# Designing a minibinder against antitoxin HigA-1

The target was the antitoxin HigA-1 from Corynebacterium.

Target sequence: MSNSLTTTDTNNHADTEITPAPHPGEILALEFLEPMNLTQYRLAQDIGVAESQISKLIHGKISLTAPLAVRLAAYFGNSAEFWSGIQQSYDLFHARLTIDVSNIPTRKIA

Starting binder sequence: MMSFEEKVEEVVKEVIEELKKEKPAIYYMFLPPVVNKFSILILSDDKGKSLLIKINAEKLKEKEDKLREVLKEILEIAFKML

The predicted pose of the binder on its target:
């Protein structure tokens, strides 16, 4: 079940959807591969990784590591920080859902 | 002559830079173009939050006479969510 927000006033906001960014594998599949008509096999071959690694990433079975971020950034012409940032945001979002910090004191360094 | 896509991207850049004055740790990127959609990823660098914004291009073009106003409203909603 998605916790996404979608505007209900389509006439004022051009049918805009605003959602938390999904797992980086879903971003890769739906926002890069699918629109570019690019297969997982061709991506894997072109960036020098196993196709199974791309498949596992896309299905959310593995995290997007820094080495993979560097390879994807080189290929798509964006930054490794873009890819790593999506993974970090995903990890922090889910960590905040599960970790109760109400009993952790804040210690300041004076 | 600037295309509609280029005009949208220019306006989005302008609005985001205006909104970043209150939240300077924001990073954004336009995702690869697809038919009938503008997609923007916005990241809060210091909070570990990210949002994906998808705007229907045909519907946005129908509002081209008030493009900046419409985009600003969309982006303000996104910034409140960060």
């Amino acid at each position: 079940m998605s916790n996404s927000l979608t505007t209900t006033d389509t006439n004022n906001h051009a049918d805009t959807e605003i959602t938390p960014a999904p797992h980086p594998g879903e971003i890769l599949a739906l926002e890069f591969l699918e629109p570019m008509n690019l297969t997982q096999y061709r991506l894997a071959q072109d960036i020098g990784v196993a196709e199974s690694q791309i498949s596992k990433l896309i299905h959310g079975k593995i995290s997007l590591t820094a080495p993979l971020a560097v390879r994807l950034a080189a290929y798509f012409g964006n930054s490794a920080e873009f890819w790593s940032g999506i993974q970090q945001s995903y990890d922090l979002f889910h960590a905040r859902l599960t970790i109760d910090v109400s009993n952790i004191p804040t210690r300041k360094i004076a | 002559m600037m295309s509609f896509e280029e005009k949208v991207e220019e306006v989005v850049k302008e609005v985001i830079e205006e909104l970043k004055k209150e939240k300077p740790a924001i990073y954004y990127m336009f995702l690869p173009p697809v038919v009938n959609k503008f997609s923007i990823l916005i990241l809060s660098d210091d909070k570990g939050k990210s949002l994906l914004i998808k705007i229907n291009a045909e519907k946005l073009k129908e509002k081209e006479d008030k493009l900046r106003e419409v985009l600003k409203e969309i982006l303000e909603i996104a910034f409140k969510m960060l």

All structures and binding outcomes described here were computed predictions, not laboratory measurements.

## The binder's loop and the contacts near target Glu31

The first variant combined L31V, K59R and A78L. Binder Leu31 had packed against target Glu31, Phe32 and Phe82, binder Lys59 lay against target Ala14 and Asp15, and binder Ala78 grazed target Ile18. In this binder, the swaps reduced predicted binding. The variant could not be placed reliably on the target, so its contacts offered no explanation, and the starting design remained the parent sequence.

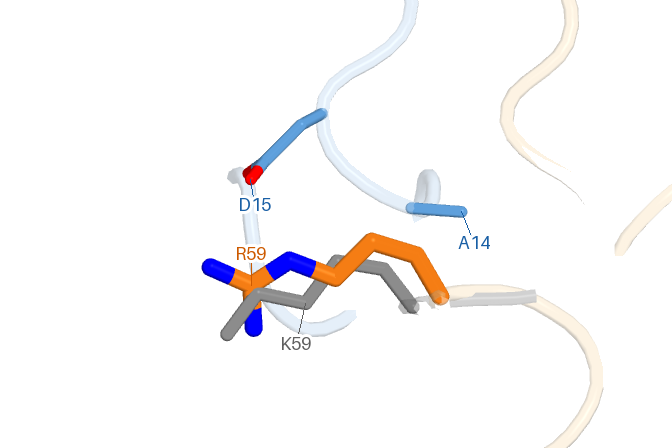
K59R near target Ala14 and Asp15, with the variant laid onto the parent's pose, the old side chain in gray, the new one in orange and target residues in blue. Each close-up shows one of several predicted models, with close polar atoms joined by dashes; only those that persist from model to model count as bonds in the text.

The next variant carried K54N and V70H. Binder Lys54 had paired its backbone with target Glu17 and formed a salt bridge with target Glu31, while binder Val70 just reached target Asn12. Binding-wise, the variant was predicted to be impaired. Its position on the target was uncertain. Neutral asparagine cannot form a salt bridge, but the histidine could equally have been responsible.

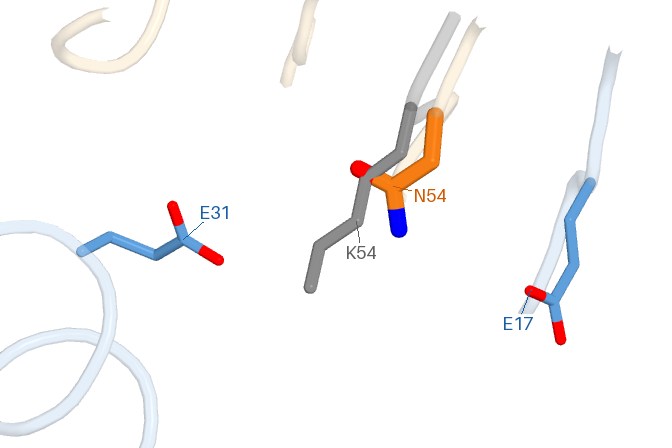
K54N with target Glu17 and Glu31.

S39H and K54Y replaced binder Ser39, which lightly touched target Glu31, and the lysine that bridged to the same glutamate. The variant showed reduced binding to the target in the prediction. No dependable complex emerged. Two rings may have crowded this acidic spot while removing a favorable charge.

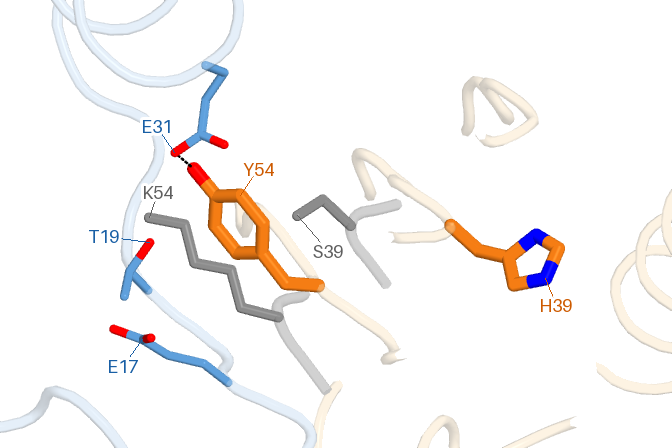
K54Y and S39H with target Glu17, Thr19 and Glu31.

## The third strand and its neighbors

L51F, V70L and A78Y enlarged three binder residues. Leu51 had packed on target Ile18, while Val70 and Ala78 made glancing contact with target Asn12 and Ile18, respectively. In this variant, the modelled interaction was greatly weakened. The binding arrangement was unresolved, although two aromatic rings could plausibly have overfilled the space around target Ile18.

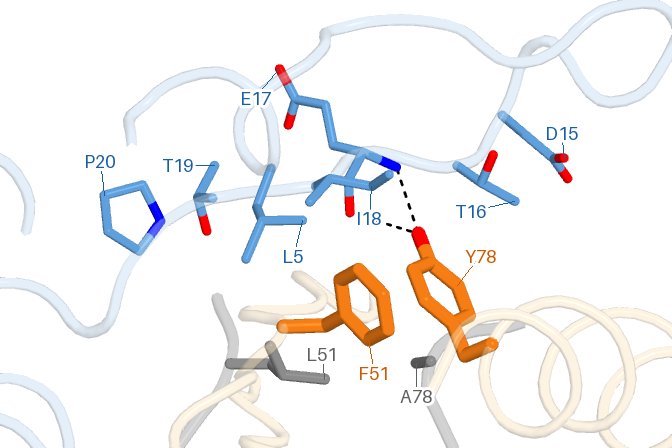
L51F and A78Y with target Leu5 and the stretch from Asp15 to Pro20.

K54D and I77Y altered the salt-bridging binder Lys54 and binder Ile77, another partner of target Ile18. The predicted call was worse. With no trustworthy pose, the reasons were conjectural: aspartate would bring negative charge toward target Glu17 and Glu31, and tyrosine might fit poorly against the isoleucine.

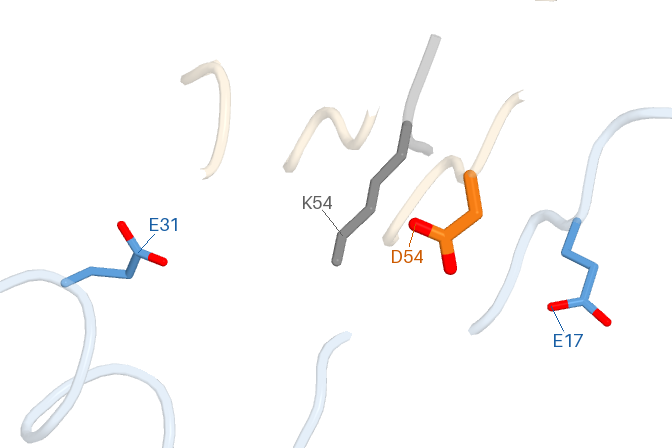
K54D with target Glu17 and Glu31.

K49I, I53E and V70L came next. Binder Lys49 and Val70 had only brushed target Ser89 and Asn12, respectively, whereas binder Ile53 packed on target Ile18. With these swaps in place, the binder was expected to hold the target far more loosely. It found no well-defined position. The glutamate was a likely contributor, since burying a charge against a hydrocarbon side chain is costly.

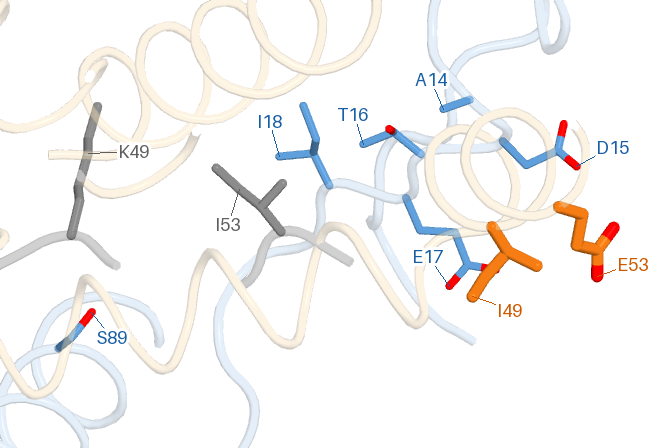
I53E and K49I, laid onto the parent's pose, with target Ala14 to Ile18 and Ser89.

L31I, V34D and L52V changed binder Leu31, which lay against target Glu31, Phe32 and Phe82, binder Val34, which packed on target Pro35, and binder Leu52, whose backbone paired with target Thr19. In this binder, the combination lowered predicted binding. Again the pose was uncertain. Aspartate is a poor match for a proline ring, and valine has less reach than leucine, but neither effect was isolated.

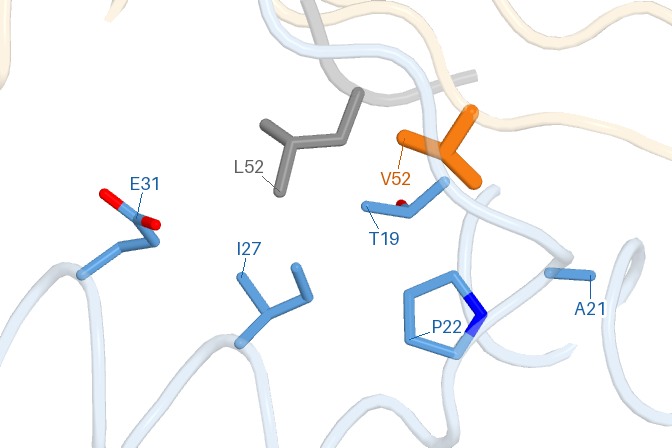
L52V with target Thr19, Ala21, Pro22, Ile27 and Glu31.

V34H, G48I and L52Y revisited binder Val34, beside target Pro35, and Leu52, paired with target Thr19. They also replaced binder Gly48, whose backbone hydrogen-bonded to target Ser89. Binding-wise, the variant was predicted to be greatly improved, and it became the parent sequence.

Binder Tyr52 kept the backbone pairing, packed on target Ala21, Pro22, Ile27 and Glu31, and hydrogen-bonded to that glutamate. Tyrosine suits such a site because its ring covers nonpolar surface while its hydroxyl serves a polar partner. Binder His34 stayed on target Pro35, and binder Ile48 exchanged the Ser89 bond for packing on target Leu92.

The first strand also engaged differently. Binder Tyr28 gained target Phe82 and binder Phe30 gained target Glu31 and Phe32, while binder Met29 lost its contacts and Leu31 left the glutamate. The tyrosine at 52 looked important, although three simultaneous swaps prevented assigning it the credit.

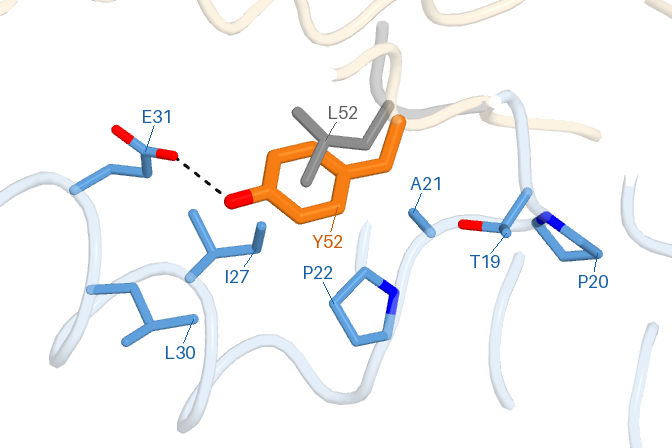
L52Y with target Thr19 to Pro22, Ile27, Leu30 and Glu31.

## The sheet against the target's helices

F30L, I55L and E69Q were made in the new parent sequence. Binder Phe30 had packed on target Glu31, Phe32 and Phe82, binder Ile55 touched target Thr16, and binder Glu69 had no steady partner. The variant showed reduced binding in the model.

Binder Leu55 kept its contact and Gln69 still had none, but Leu30 no longer engaged the target. Binder Tyr28 lost target Phe82, which binder Met29 took up, and binder Asn56 lost its backbone pairing with target Ala14. Leucine probably could not replace the broad phenyl ring in this aromatic cluster.

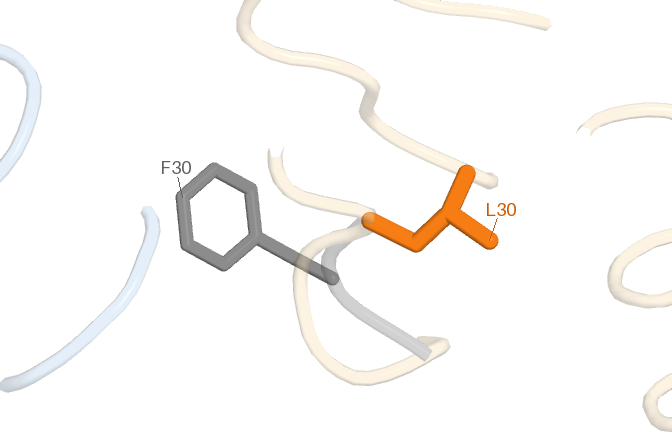
F30L, with the parent binder laid onto the variant's pose and no target residue near enough to be drawn.

L41K and K49L replaced binder Leu41, which packed on target Phe82 and Ile86, and binder Lys49, at the fringe of target Ser89. In this variant, the predicted interaction was greatly weakened. No credible pose remained to inspect, but lysine at 41 would have put a charge against a distinctly hydrophobic patch.

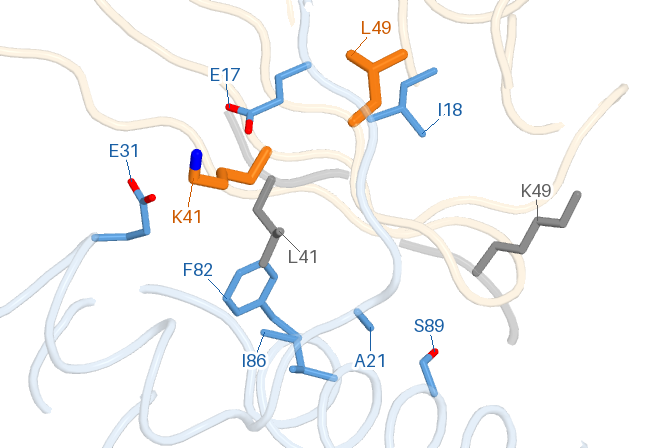
L41K and K49L with target residues including Ala21, Phe82, Ile86 and Ser89.

L43Q, S50K and K63E were tested together. Binder Leu43 had rested on target Gly85, and binder Ser50 paired with target Ala21 and hydrogen-bonded to Ser89. Binder Lys63 packed on target Asn11 and Asn12 and bonded to the Asn11 backbone. The computed call was far worse.

Binder Gln43 lost steady contact, and Glu63 traded its former partners for a hydrogen bond to target His13. Binder Lys50 kept the pairing, packed along target Gly85, Ile86 and Ser89, and bonded to the Gly85 backbone. However, binder Tyr52 lost target Ala21 and binder Ile55 lost target Thr16. The long lysine may have disturbed the seating of the strand, a reminder that new contacts can come at the expense of existing ones.

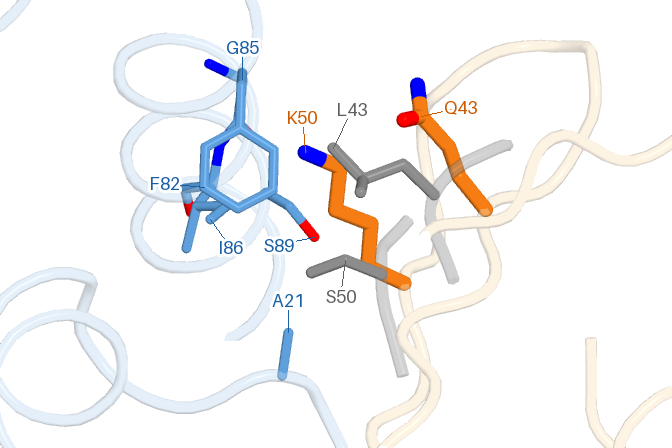
S50K and L43Q with target Ala21, Phe82, Gly85, Ile86 and Ser89.

L43F and Y52H changed binder Leu43, on target Gly85, and binder Tyr52, which spanned target Ala21, Pro22, Ile27 and Glu31. Carrying these swaps, the binder was predicted to grip the target far more loosely.

Binder Phe43 still touched the glycine, but His52 retained only its backbone pairing with target Thr19. Binder Tyr28 and Phe30 also lost the contacts they had gained when the tyrosine arrived. This suggested that the smaller imidazole could not span the site, and that Tyr52 helped position the first strand.

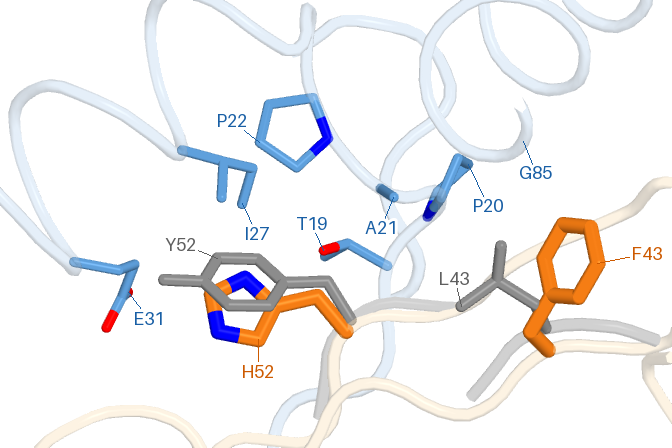
Y52H and L43F with target Thr19 to Pro22, Ile27, Glu31 and Gly85.

F30W and I53V altered binder Phe30, against target Glu31, Phe32 and Phe82, and binder Ile53, against target Ile18. In this binder, the pair sharply reduced predicted binding. Binder Trp30 kept the first two partners but lost target Phe82. Binder Val53 still touched target Ile18, although binder Ala78 no longer did. An oversized ring at one site and looser packing at the other may both have contributed.

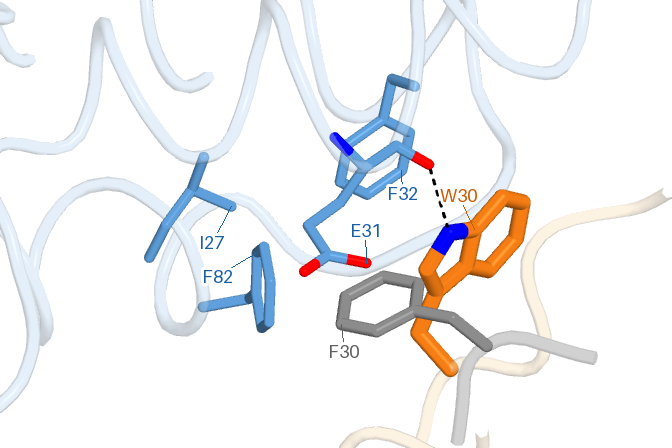
F30W with target Ile27, Glu31, Phe32 and Phe82.

L41I and S50A involved binder Leu41, on target Phe82 and Ile86, and binder Ser50, bonded to target Ala21 and Ser89. Binding-wise, the variant was predicted to be improved, and it became the parent sequence.

Binder Ile41 kept both partners and added target Ile27, so its earlier branching apparently fitted the hydrophobic patch better. Binder Ala50 preserved the Ala21 pairing and bonded to target Ser89 through its backbone, suggesting that the serine hydroxyl was dispensable. The two contributions were not separated.

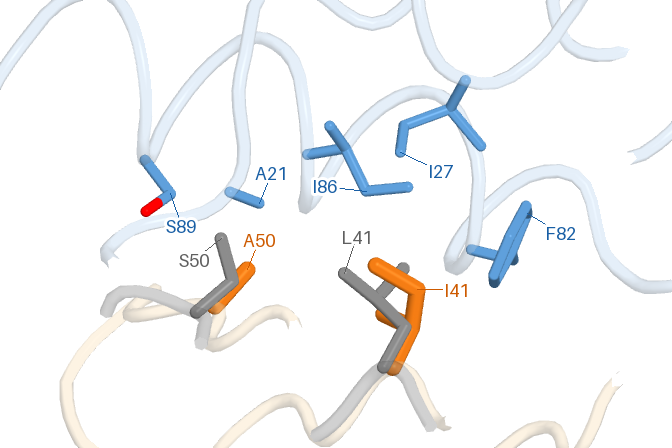
S50A and L41I with target Ala21, Ile27, Phe82, Ile86 and Ser89.

## The aromatic cluster and the polar rim

Y28L, F30Y and E73Y followed. Binder Tyr28 and Phe30 had both packed on target Phe32 and Phe82, with Phe30 also touching target Glu31, while binder Glu73 skimmed target Asn12 and His13. The variant showed reduced predicted binding.

Binder Leu28 kept its partners, and Tyr73 packed on target Asn12 and His13 and hydrogen-bonded to the latter. Binder Tyr30, however, lost both target phenylalanines, and binder Ile55 lost target Thr16. As with leucine and tryptophan, replacing Phe30 coincided with poorer aromatic packing, here perhaps because the hydroxyl was hard to accommodate.

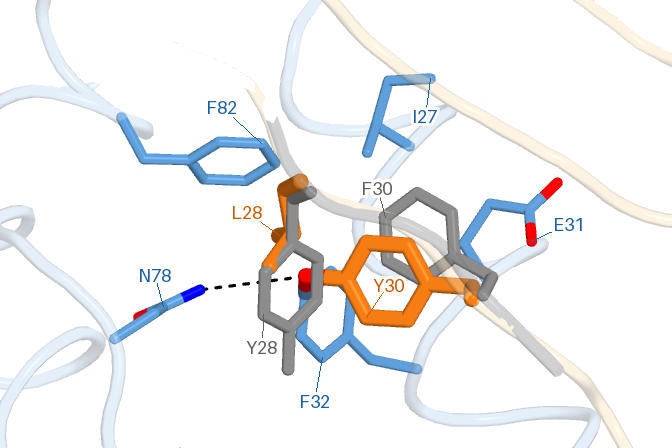
F30Y and Y28L with target Ile27, Glu31, Phe32, Asn78 and Phe82.

L31F and K54Q replaced binder Leu31, by now without a steady target contact, and binder Lys54, whose backbone pairing and salt bridge both now involved target Glu17. In this variant, the modelled interaction was essentially preserved, and the parent sequence was retained.

Binder Phe31 remained disengaged, and Gln54 kept the pairing without the salt bridge. Binder Pro32 replaced His34 against target Pro35. The charge at 54 thus appeared dispensable in this background, which cautioned against blaming the earlier outcomes on that position alone.

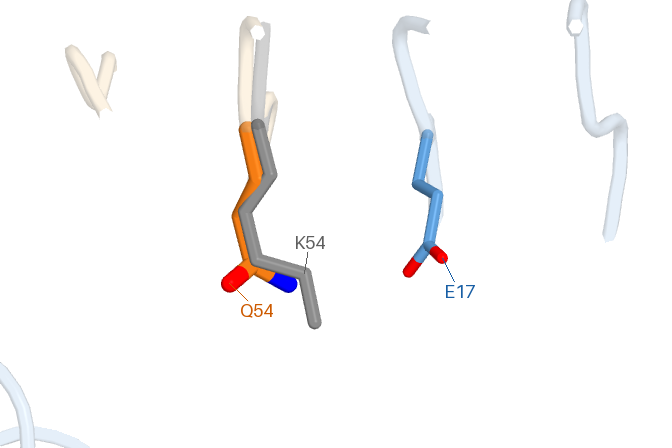
K54Q with target Glu17.

## What the target wants from a binder

The best design carried V34H, L41I, G48I, S50A and L52Y. Its interface was confidently modelled, and it was predicted to bind far better than the starting design.

Final binder sequence: MMSFEEKVEEVVKEVIEELKKEKPAIYYMFLPPHVNKFSIIILSDDKIKALYIKINAEKLKEKEDKLREVLKEILEIAFKML

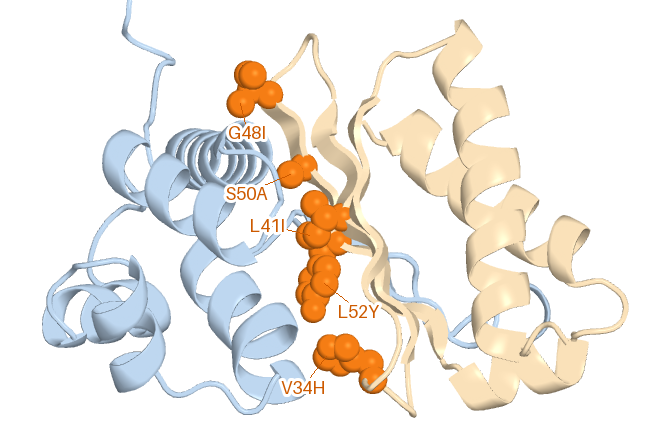
The final complex, with the target in pale blue, the binder in pale orange and the side chains that differ from the start as orange spheres.

The predictions favored a strand whose backbone, at binder positions 50, 52, 54 and 56, paired with target Ala21, Thr19, Glu17 and Ala14. Along it, they favored a small residue at 50 and tyrosine at 52, reaching target Pro22, Ile27 and Glu31. Binder Lys37 and Ser39 gave that glutamate further polar partners, while position 54 tolerated glutamine.

Nonpolar packing carried much of the rest. The preferred design had phenylalanine at 30, beside Tyr28, against target Phe32 and Phe82, and isoleucine at 41 against target Ile27, Phe82 and Ile86. Binder Leu51, Ile53, Ile77, Ala78 and Met81 enclosed target Ile18. Binder His34 and Ile48 were carried forward, but their own value was untested, and Ile48 had no steady contact in the final model.

Because every variant combined swaps, the warnings are inferences. The predictions disfavored charges at the hydrophobic positions 41 and 53, added bulk around target Ile18, a long side chain at 50, a smaller one at 52, and every replacement tried for binder Phe30.